The binder covered a patch on a CBS domain containing membrane protein from Chloroflexota. On this surface, helices presented small and branched hydrophobic side chains among charged ones, and an adjoining loop offered backbone groups for hydrogen bonding and a phenylalanine ring.

Target sequence: MLARDIMTTPVVTVTADMSIRDLAKILTEKGISGAPVVDDSGRVVGIVSEADVIAKNGFTVADVMQSQVISASEDTPVEVICSLMTNNKINRVPVLSGDRLVGIVTRADIVRAIAKGYIEAGIQADKTIQSA

Starting minibinder, 74 residues: SNLSPRERRYILIFLRVLIENDEETSERFRREYRRARAEGGDGDALKEAIVAFYRREFGDDKADEAEAFIDEED

Here is the predicted structure of the unmutated complex.
């Protein structure tokens, strides 16, 4: 199971100069907890979440975003993405093809994919997803 | 995830205040919210701060609605 098999596409993105109010509108309207921040070329320059808005001072996405973005490729195994999330204490990983944003994997995407597999295959305990 | 349904309801209220209010009111709320959370986490102190803000800014009916939403059964 690879990132491309479970990733959310198209990706909702925001820009660094966006106001915190407009960010809150997008997160609420799209039913998401965070989004990649892209520049004019569509390249990822950050990632921002509800937790960032709550924890940090500022008026724009740039003021509160995480500039260090941990990403995956389309061919990254889901278990590697789980490890990225756990080791870096993050809940979402942008998926890139080269430098182009092509999707996002969230913790919810992983939970849904595993729940589908467990329902179809019968009952198996999976301790990894609760830890990741 | 790591968030209880109650913690999620706190976040939804936070975002709603930012969306529905002017910058000055939203800044007061953000400051008060962070202070209360720093003192007591996502417990009763945060709830009481949110309800007090709603009562002061929007009146008793809105404060009672906010409290009921926070206390909603999972």
């Amino acid at each position: 199971m690879l990132a491309r098999d479970i990733m959310t596409t198209p990706v909702v993105t925001v820009t660094a100069d966006m106001s915190i109010r407009d960010l809150a509108k997008i997160l609420t309207e799209k039913g998401i907890s965070g989004a990649p921040v892209v520049d004019d070329s569509g390249r990822v320059v950050g990632i921002v979440s509800e937790a960032d808005v709550i924890a940090k001072n500022g008026f724009t996405v740039a003021d509160v975003m995480q500039s260090q973005v941990i990403s995956a490729s389309e061919d990254t195994p889901v278990e590697v993405i789980c490890s990225l999330m756990t080791n870096n204490k993050i809940n979402r990983v942008p998926v890139l093809s080269g430098d182009r944003l092509v999707g996002i994997v969230t913790r919810a995407d992983i939970v849904r994919a595993i729940a589908k597999g467990y329902i179809e295959a019968g009952i198996q305990a999976d301790k990894t997803i609760q830890s990741a | 995830s790591n968030l209880s349904p109650r913690e999620r309801r706190y976040i939804l209220i936070f975002l709603r205040v930012l969306i529905e209010n002017d910058e000055e009111t939203s800044e007061r709320f953000r400051r008060e919210y962070r202070r209360a959370r720093a003192e007591g986490g996502d417990g009763d102190a945060l709830k009481e701060a949110i309800v007090a803000f709603y009562r002061r800014e929007f009146g008793d009916d809105k404060a009672d609605e906010a409290e009921a939403f926070i206390d909603e059964e999972d």

The starting design, which served as the first parent sequence, laid its first helix against the target's helices and its second along the loop. Every structure and outcome here reflects a computational prediction of the interface, not a laboratory measurement.

## I11L and R34A

For the I11L/R34A mutant, predicted binding was far worse. Binder Ile11 had rested against target Glu50 and Ile54, while binder Arg34 had hydrogen-bonded to target Asn57 and the backbone of Ile54 and Lys56. Alanine cannot make those bonds, but the mutant could not be placed reliably, and neither mutation was tested alone.

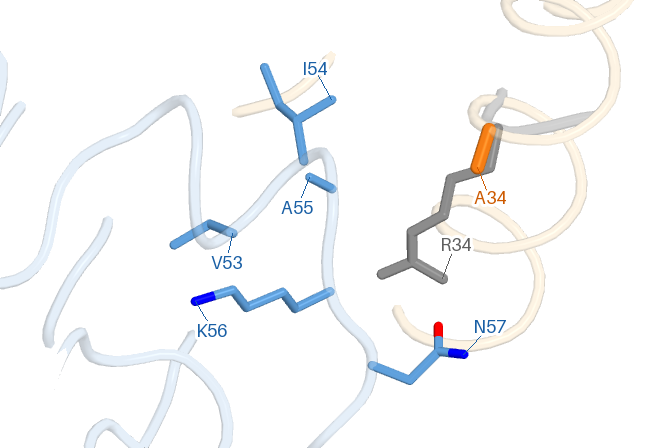
R34A near target Ile54, Lys56 and Asn57, with the old side chain gray, the new one orange and target residues blue. Throughout, dashed lines are the polar contacts of just the one model drawn; a bond that most other predictions lack is treated as absent in the text.

## L15I and R37D

Introduced together, L15I and R37D were a large setback for modelled binding. Binder Leu15 had contacted target Ala24 and Glu50, whereas binder Arg37 had only grazed target Ile54. Isoleucine branches closer to the backbone and may have fitted poorly, though no dependable complex emerged to show this.

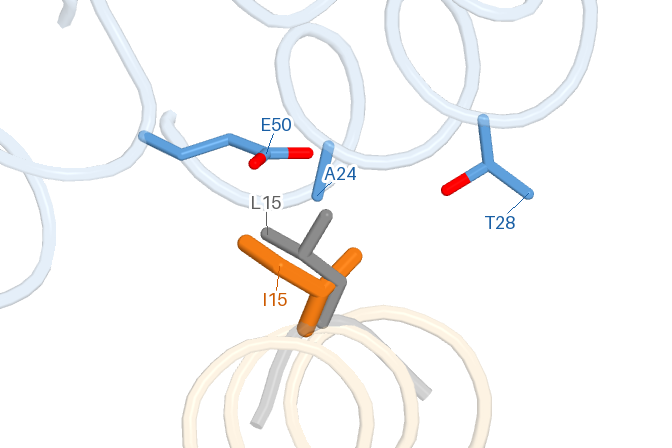
L15I beside target Ala24, Thr28 and Glu50.

## R30E

Following R30E, the complex showed severely impaired predicted binding, and its geometry became uncertain. Binder Arg30, on the second helix, had hydrogen-bonded to the backbone of target Lys56 and Gly58. Glutamate cannot donate hydrogen bonds to carbonyl oxygens, which probably explained the loss.

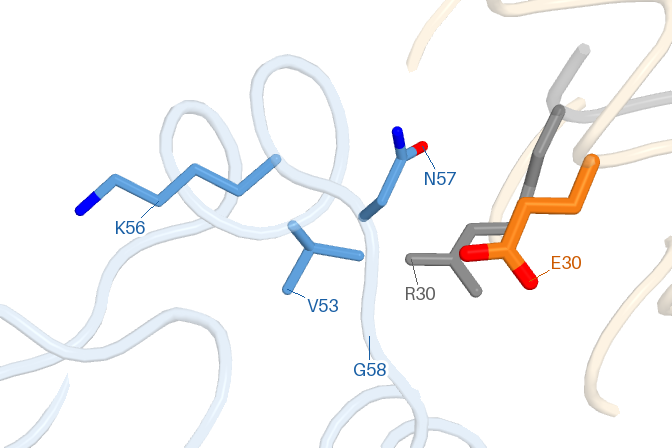
R30E facing target Val53, Lys56, Asn57 and Gly58.

## L18N and I19A

With L18N and I19A, the computed interaction was badly undermined. Binder Leu18 and Ile19 had both covered target Ala24, with the isoleucine also reaching target Lys25 and Thr28. The mutant had no trustworthy placement, plausibly because one polar and one small replacement removed too much hydrophobic surface.

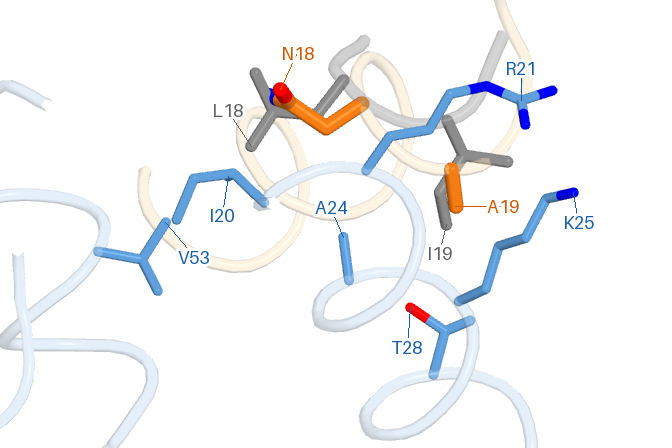
L18N and I19A near target Arg21, Ala24, Lys25 and Thr28.

## E27L and R30W

E27L and R30W were expected to lower affinity sharply. Binder Glu27 had lain against target Phe59, beside the stretch of loop held by binder Arg30. Rigid tryptophan probably could not reproduce arginine's several hydrogen bonds, although the modelled arrangement was too uncertain to confirm this.

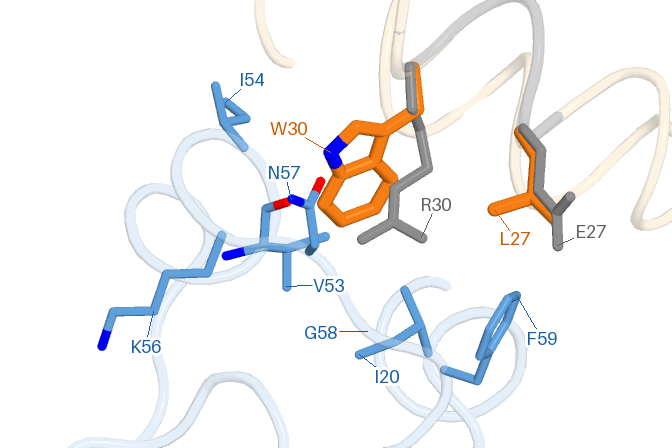
E27L and R30W, overlaid on the parent's pose, near target Lys56, Gly58 and Phe59.

## E23D and E73P

For the E23D/E73P mutant, predicted binding was better. Binder Glu23 had leaned on target Phe59, whereas the shorter Asp23 formed a salt bridge with target Arg21. Binder position 73, in a loop, made no lasting contact with either residue in place. The salt bridge was the likelier explanation, though it was not isolated. Both mutations entered the parent sequence.

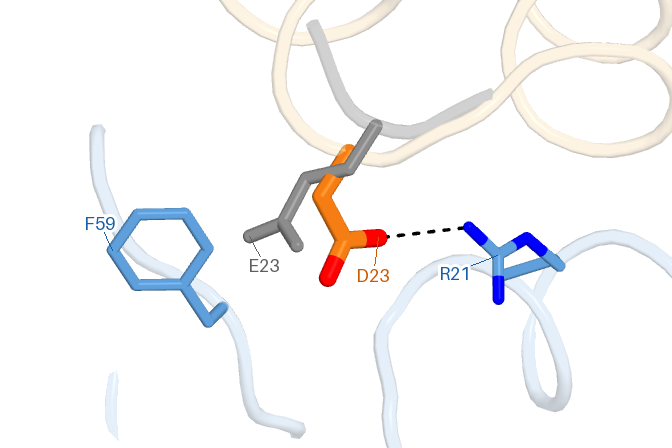
E23D with target Arg21 and Phe59.

## L3P

Introduced into this parent, L3P was an improvement for predicted binding and was kept. Neither residue at this binder loop position touched the target steadily, so contacts did not explain the gain. Proline may have restrained the backbone ahead of the first helix.

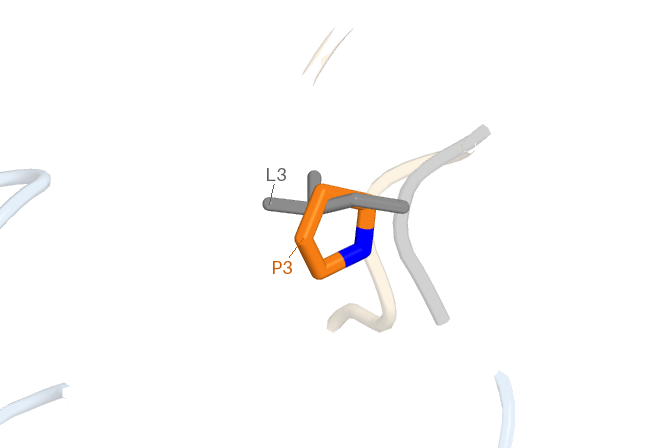
L3P, with no target residue near enough to draw.

## I19R and Y33D

Following I19R and Y33D, modelled binding was impaired. Binder Arg19 kept isoleucine's contacts with target Ala24 and Lys25, adding target Thr28 and a backbone hydrogen bond to Arg21. Binder Asp33, however, scarcely reached target Ile54, which the tyrosine had covered, and binder Phe14 lost target Val53. The lost hydrophobic packing may have outweighed the additions.

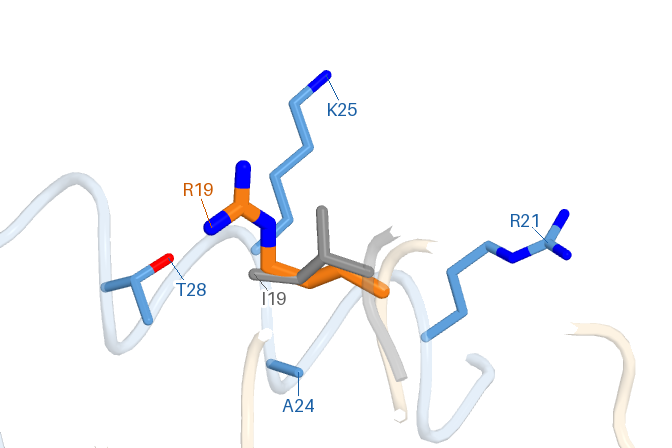
I19R beside target Arg21, Ala24, Lys25 and Thr28.

## F14Y and L15I

Owing to F14Y and L15I, the predicted interaction was greatly weakened. Binder Tyr14 preserved the ring's packing against target Val53 and Ile54 and added a hydrogen bond to the Val53 backbone. Binder Ile15 kept target Glu50 but lost Ala24, and two backbone hydrogen bonds to target Arg21 disappeared. Both mutants containing L15I had fared badly, casting suspicion on it without isolating it.

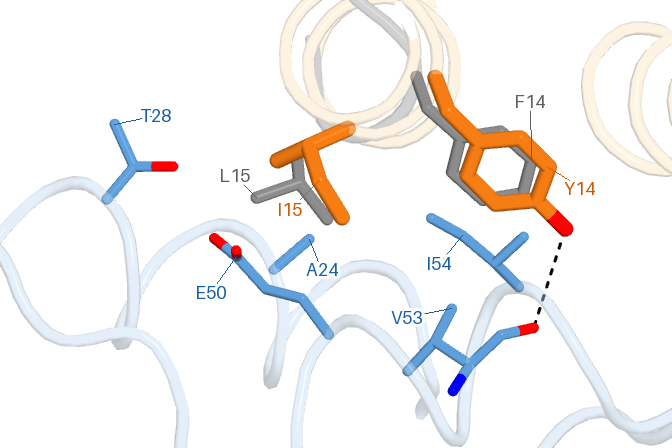
F14Y and L15I near target Ala24, Glu50, Val53 and Ile54.

## I19L and E27Q

I19L and E27Q were expected to reduce affinity. Binder Leu19 met target Ala24 and Lys25 as isoleucine had, and binder Gln27 turned a glancing contact with target Phe59 into packing. Binder Leu18 lost target Ala24, but contacts were gained elsewhere, leaving no clear cause.

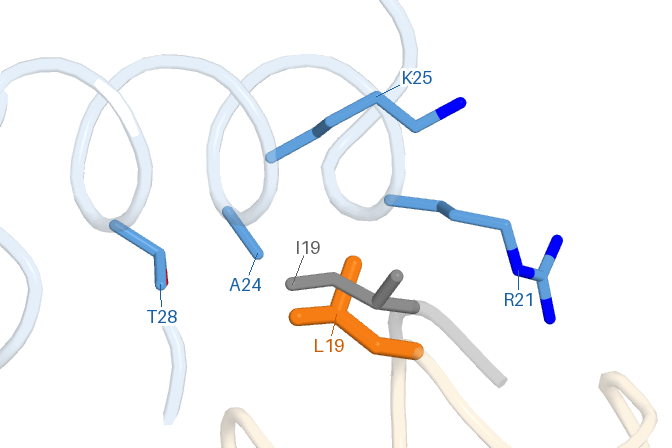
I19L against target Ala24 and Lys25.

## E27N

For the E27N mutant, computed binding was worse. Binder Asn27 settled against target Phe59, which glutamate had only brushed in this parent, so the contacts did not account for the decline. Asparagine's weaker helix propensity may have contributed.

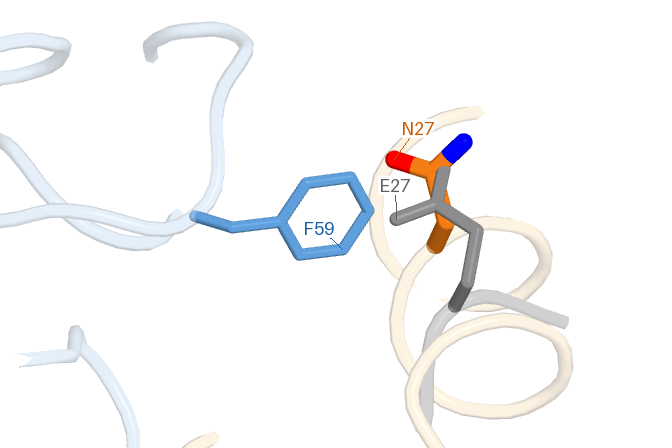
E27N next to target Phe59.

## R34Q and F69E

Introduced together, R34Q and F69E improved predicted binding. Binder Arg34 had touched target Ala55 and hydrogen-bonded to Asn57, whereas Gln34 bonded to the backbone of target Ile54, Ala55 and Lys56. The shorter amide seemed suited to this helix end, where carbonyls often lack partners. Binder position 69 had no stable target contact before or after, though a contribution could not be excluded. Elsewhere, binder Asn2, Ile11 and Arg30 gained target Asn91, Ala51 and Ile54, respectively. Both mutations joined the parent sequence.

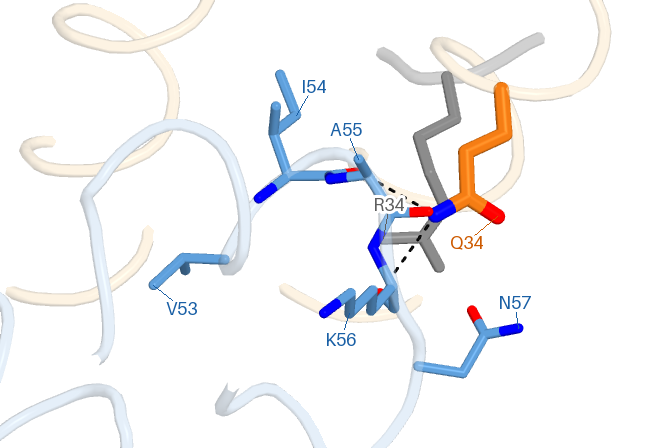
R34Q beside target Ile54, Ala55, Lys56 and Asn57.

## I19D

Following I19D, the complex showed much poorer predicted binding. Binder Ile19 had covered target Ala24 and Lys25, but aspartate merely skimmed the lysine, and binder Leu18 also lost target Ala24. Nonpolar bulk apparently mattered more here than a charge complementary to lysine.

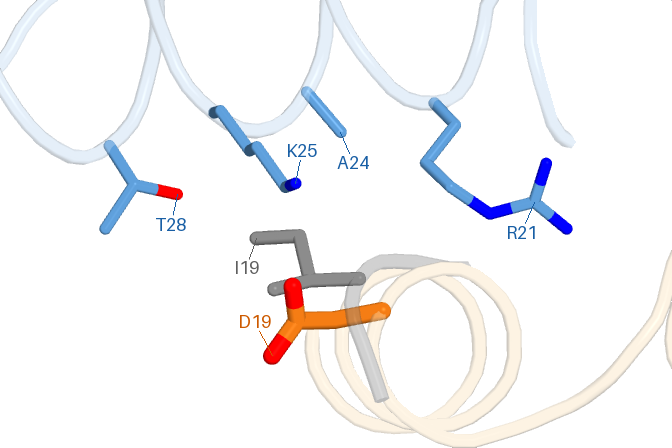
I19D near target Arg21, Ala24 and Lys25.

## P3L and Y10F

With P3L and Y10F, the modelled interaction was strongly undermined. Binder Pro3 and Tyr10 had made marginal contacts with target Asn91 and Ile54, respectively, and neither replacement kept them. Binder Asn2 also lost its hydrogen bond to target Asn91. The result agreed with proline's earlier benefit, although Y10F may have shared responsibility.

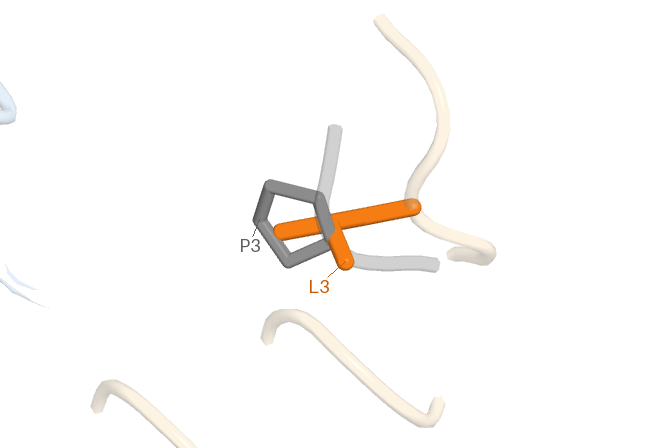
P3L, with the parent overlaid on the new pose and no target residue within drawing range.

## Y10I and L18M

Y10I and L18M were expected to lower affinity. Binder Ile10 lost tyrosine's faint contact with target Ile54. Binder Met18 retained target Ile20 but exchanged packing against Ala24 for Arg21 and Val53. Binder Leu15 also lost target Glu50, and binder Arg30 its bond to target Gly58, suggesting that the disturbance spread across both helices.

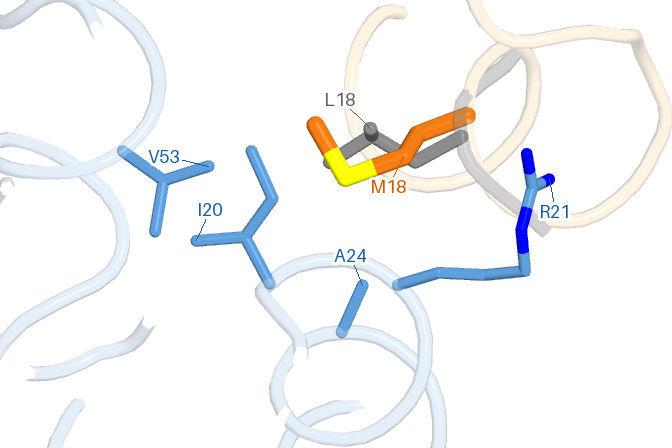
L18M among target Ile20, Arg21, Ala24 and Val53.

## E27Y

For the E27Y mutant, predicted binding was about the same. Binder Tyr27 kept glutamate's contact with target Phe59 and reached target Ile20, while binder Asp23 lost its own contact with Phe59. These changes may have offset each other, and the parent sequence retained Glu27.

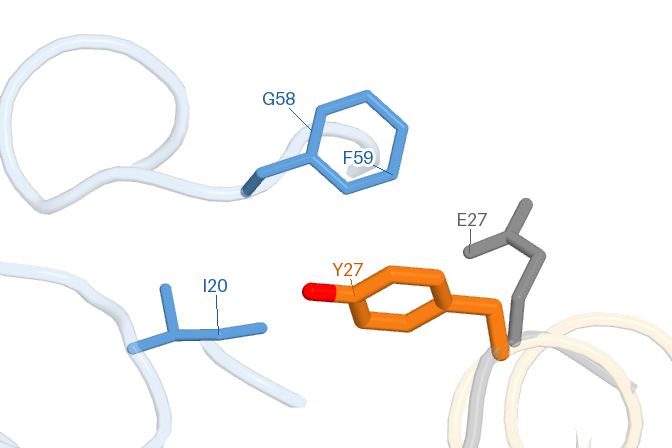
E27Y near target Ile20, Gly58 and Phe59.

## L15F and D22Y

Introduced into this parent, L15F and D22Y were a major setback for computed binding. Binder Phe15 added target Leu27 and Val53 to leucine's contacts, while binder Tyr22 lost aspartate's light touch on target Arg21. That arginine also lost its salt bridge with binder Asp23 and its hydrogen bond to the backbone of binder Asn21. Either new ring could have displaced this polar network.

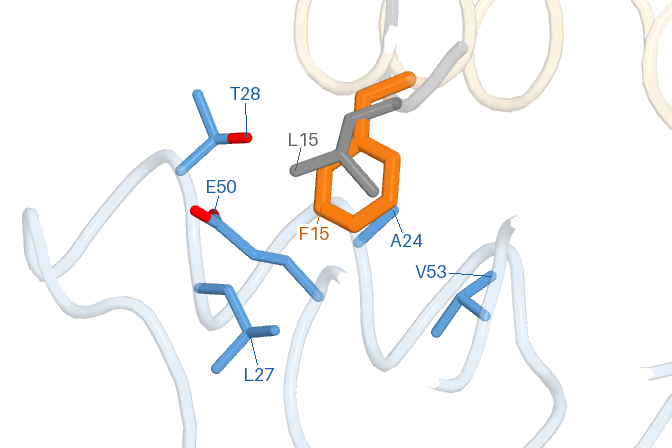
L15F among target Ala24, Leu27, Glu50 and Val53.

## L18Y and R30G

Following L18Y and R30G, predicted binding was heavily impaired. Binder Tyr18 kept target Ile20 and the backbone bond to Arg21 but lost Ala24. Binder Gly30 gave up all of arginine's contacts, including hydrogen bonds to the backbone of target Val53, Lys56 and Gly58. Losing that anchor probably contributed, as R30E had suggested.

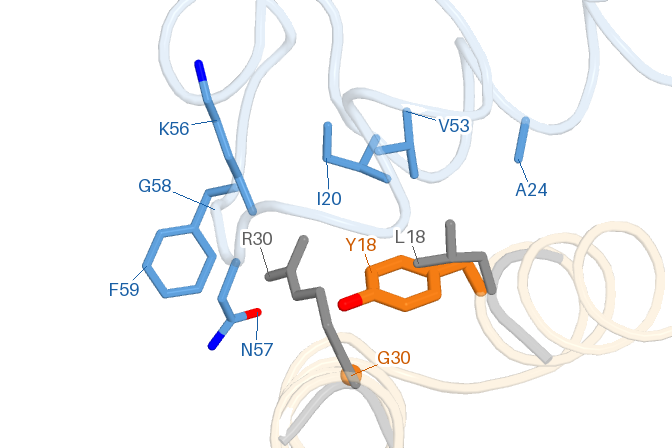
L18Y and R30G near target Ile20, Ala24, Val53, Lys56 and Gly58.

## The resulting design

The best design carried L3P, E23D, R34Q, F69E and E73P. Its interface was modelled with confidence, and it was predicted to bind far better than the start.

Final sequence: SNPSPRERRYILIFLRVLIENDDETSERFRREYQRARAEGGDGDALKEAIVAFYRREFGDDKADEAEAEIDEPD

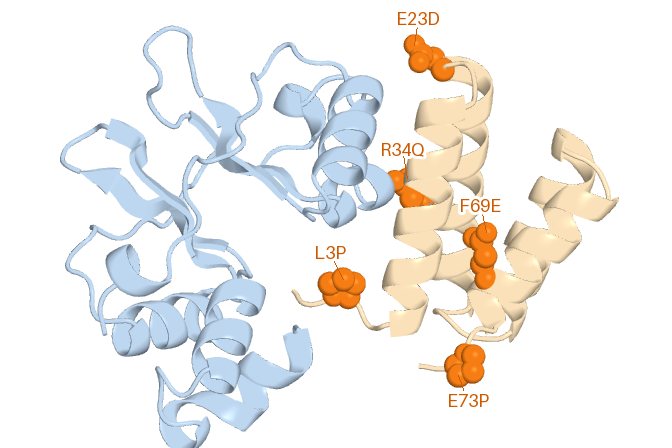
The final complex, with the target pale blue, the binder pale orange and side chains differing from the start as orange spheres.

The predictions favored a hydrophobic face of binder Ile11, Phe14, Leu15, Leu18, Ile19 and Tyr33, spread around target Ala24, Val53 and Ile54. Polar anchors bordered it: binder Arg30 and Gln34 supplied hydrogen bond donors for the target backbone between Val53 and Gly58, while binder Arg8 and Asp23 paired with the opposite charges of target Glu50 and Arg21. Proline was preferred to leucine at binder position 3, and position 27 tolerated tyrosine but fared worse with asparagine.

The clearest changes to avoid were acidic residues at binder positions 19 and 30. On the less direct evidence of paired mutations, the predictions also favored keeping both leucines, at binder positions 15 and 18, and avoiding extra packing that came at the expense of the polar bonds to target Arg21.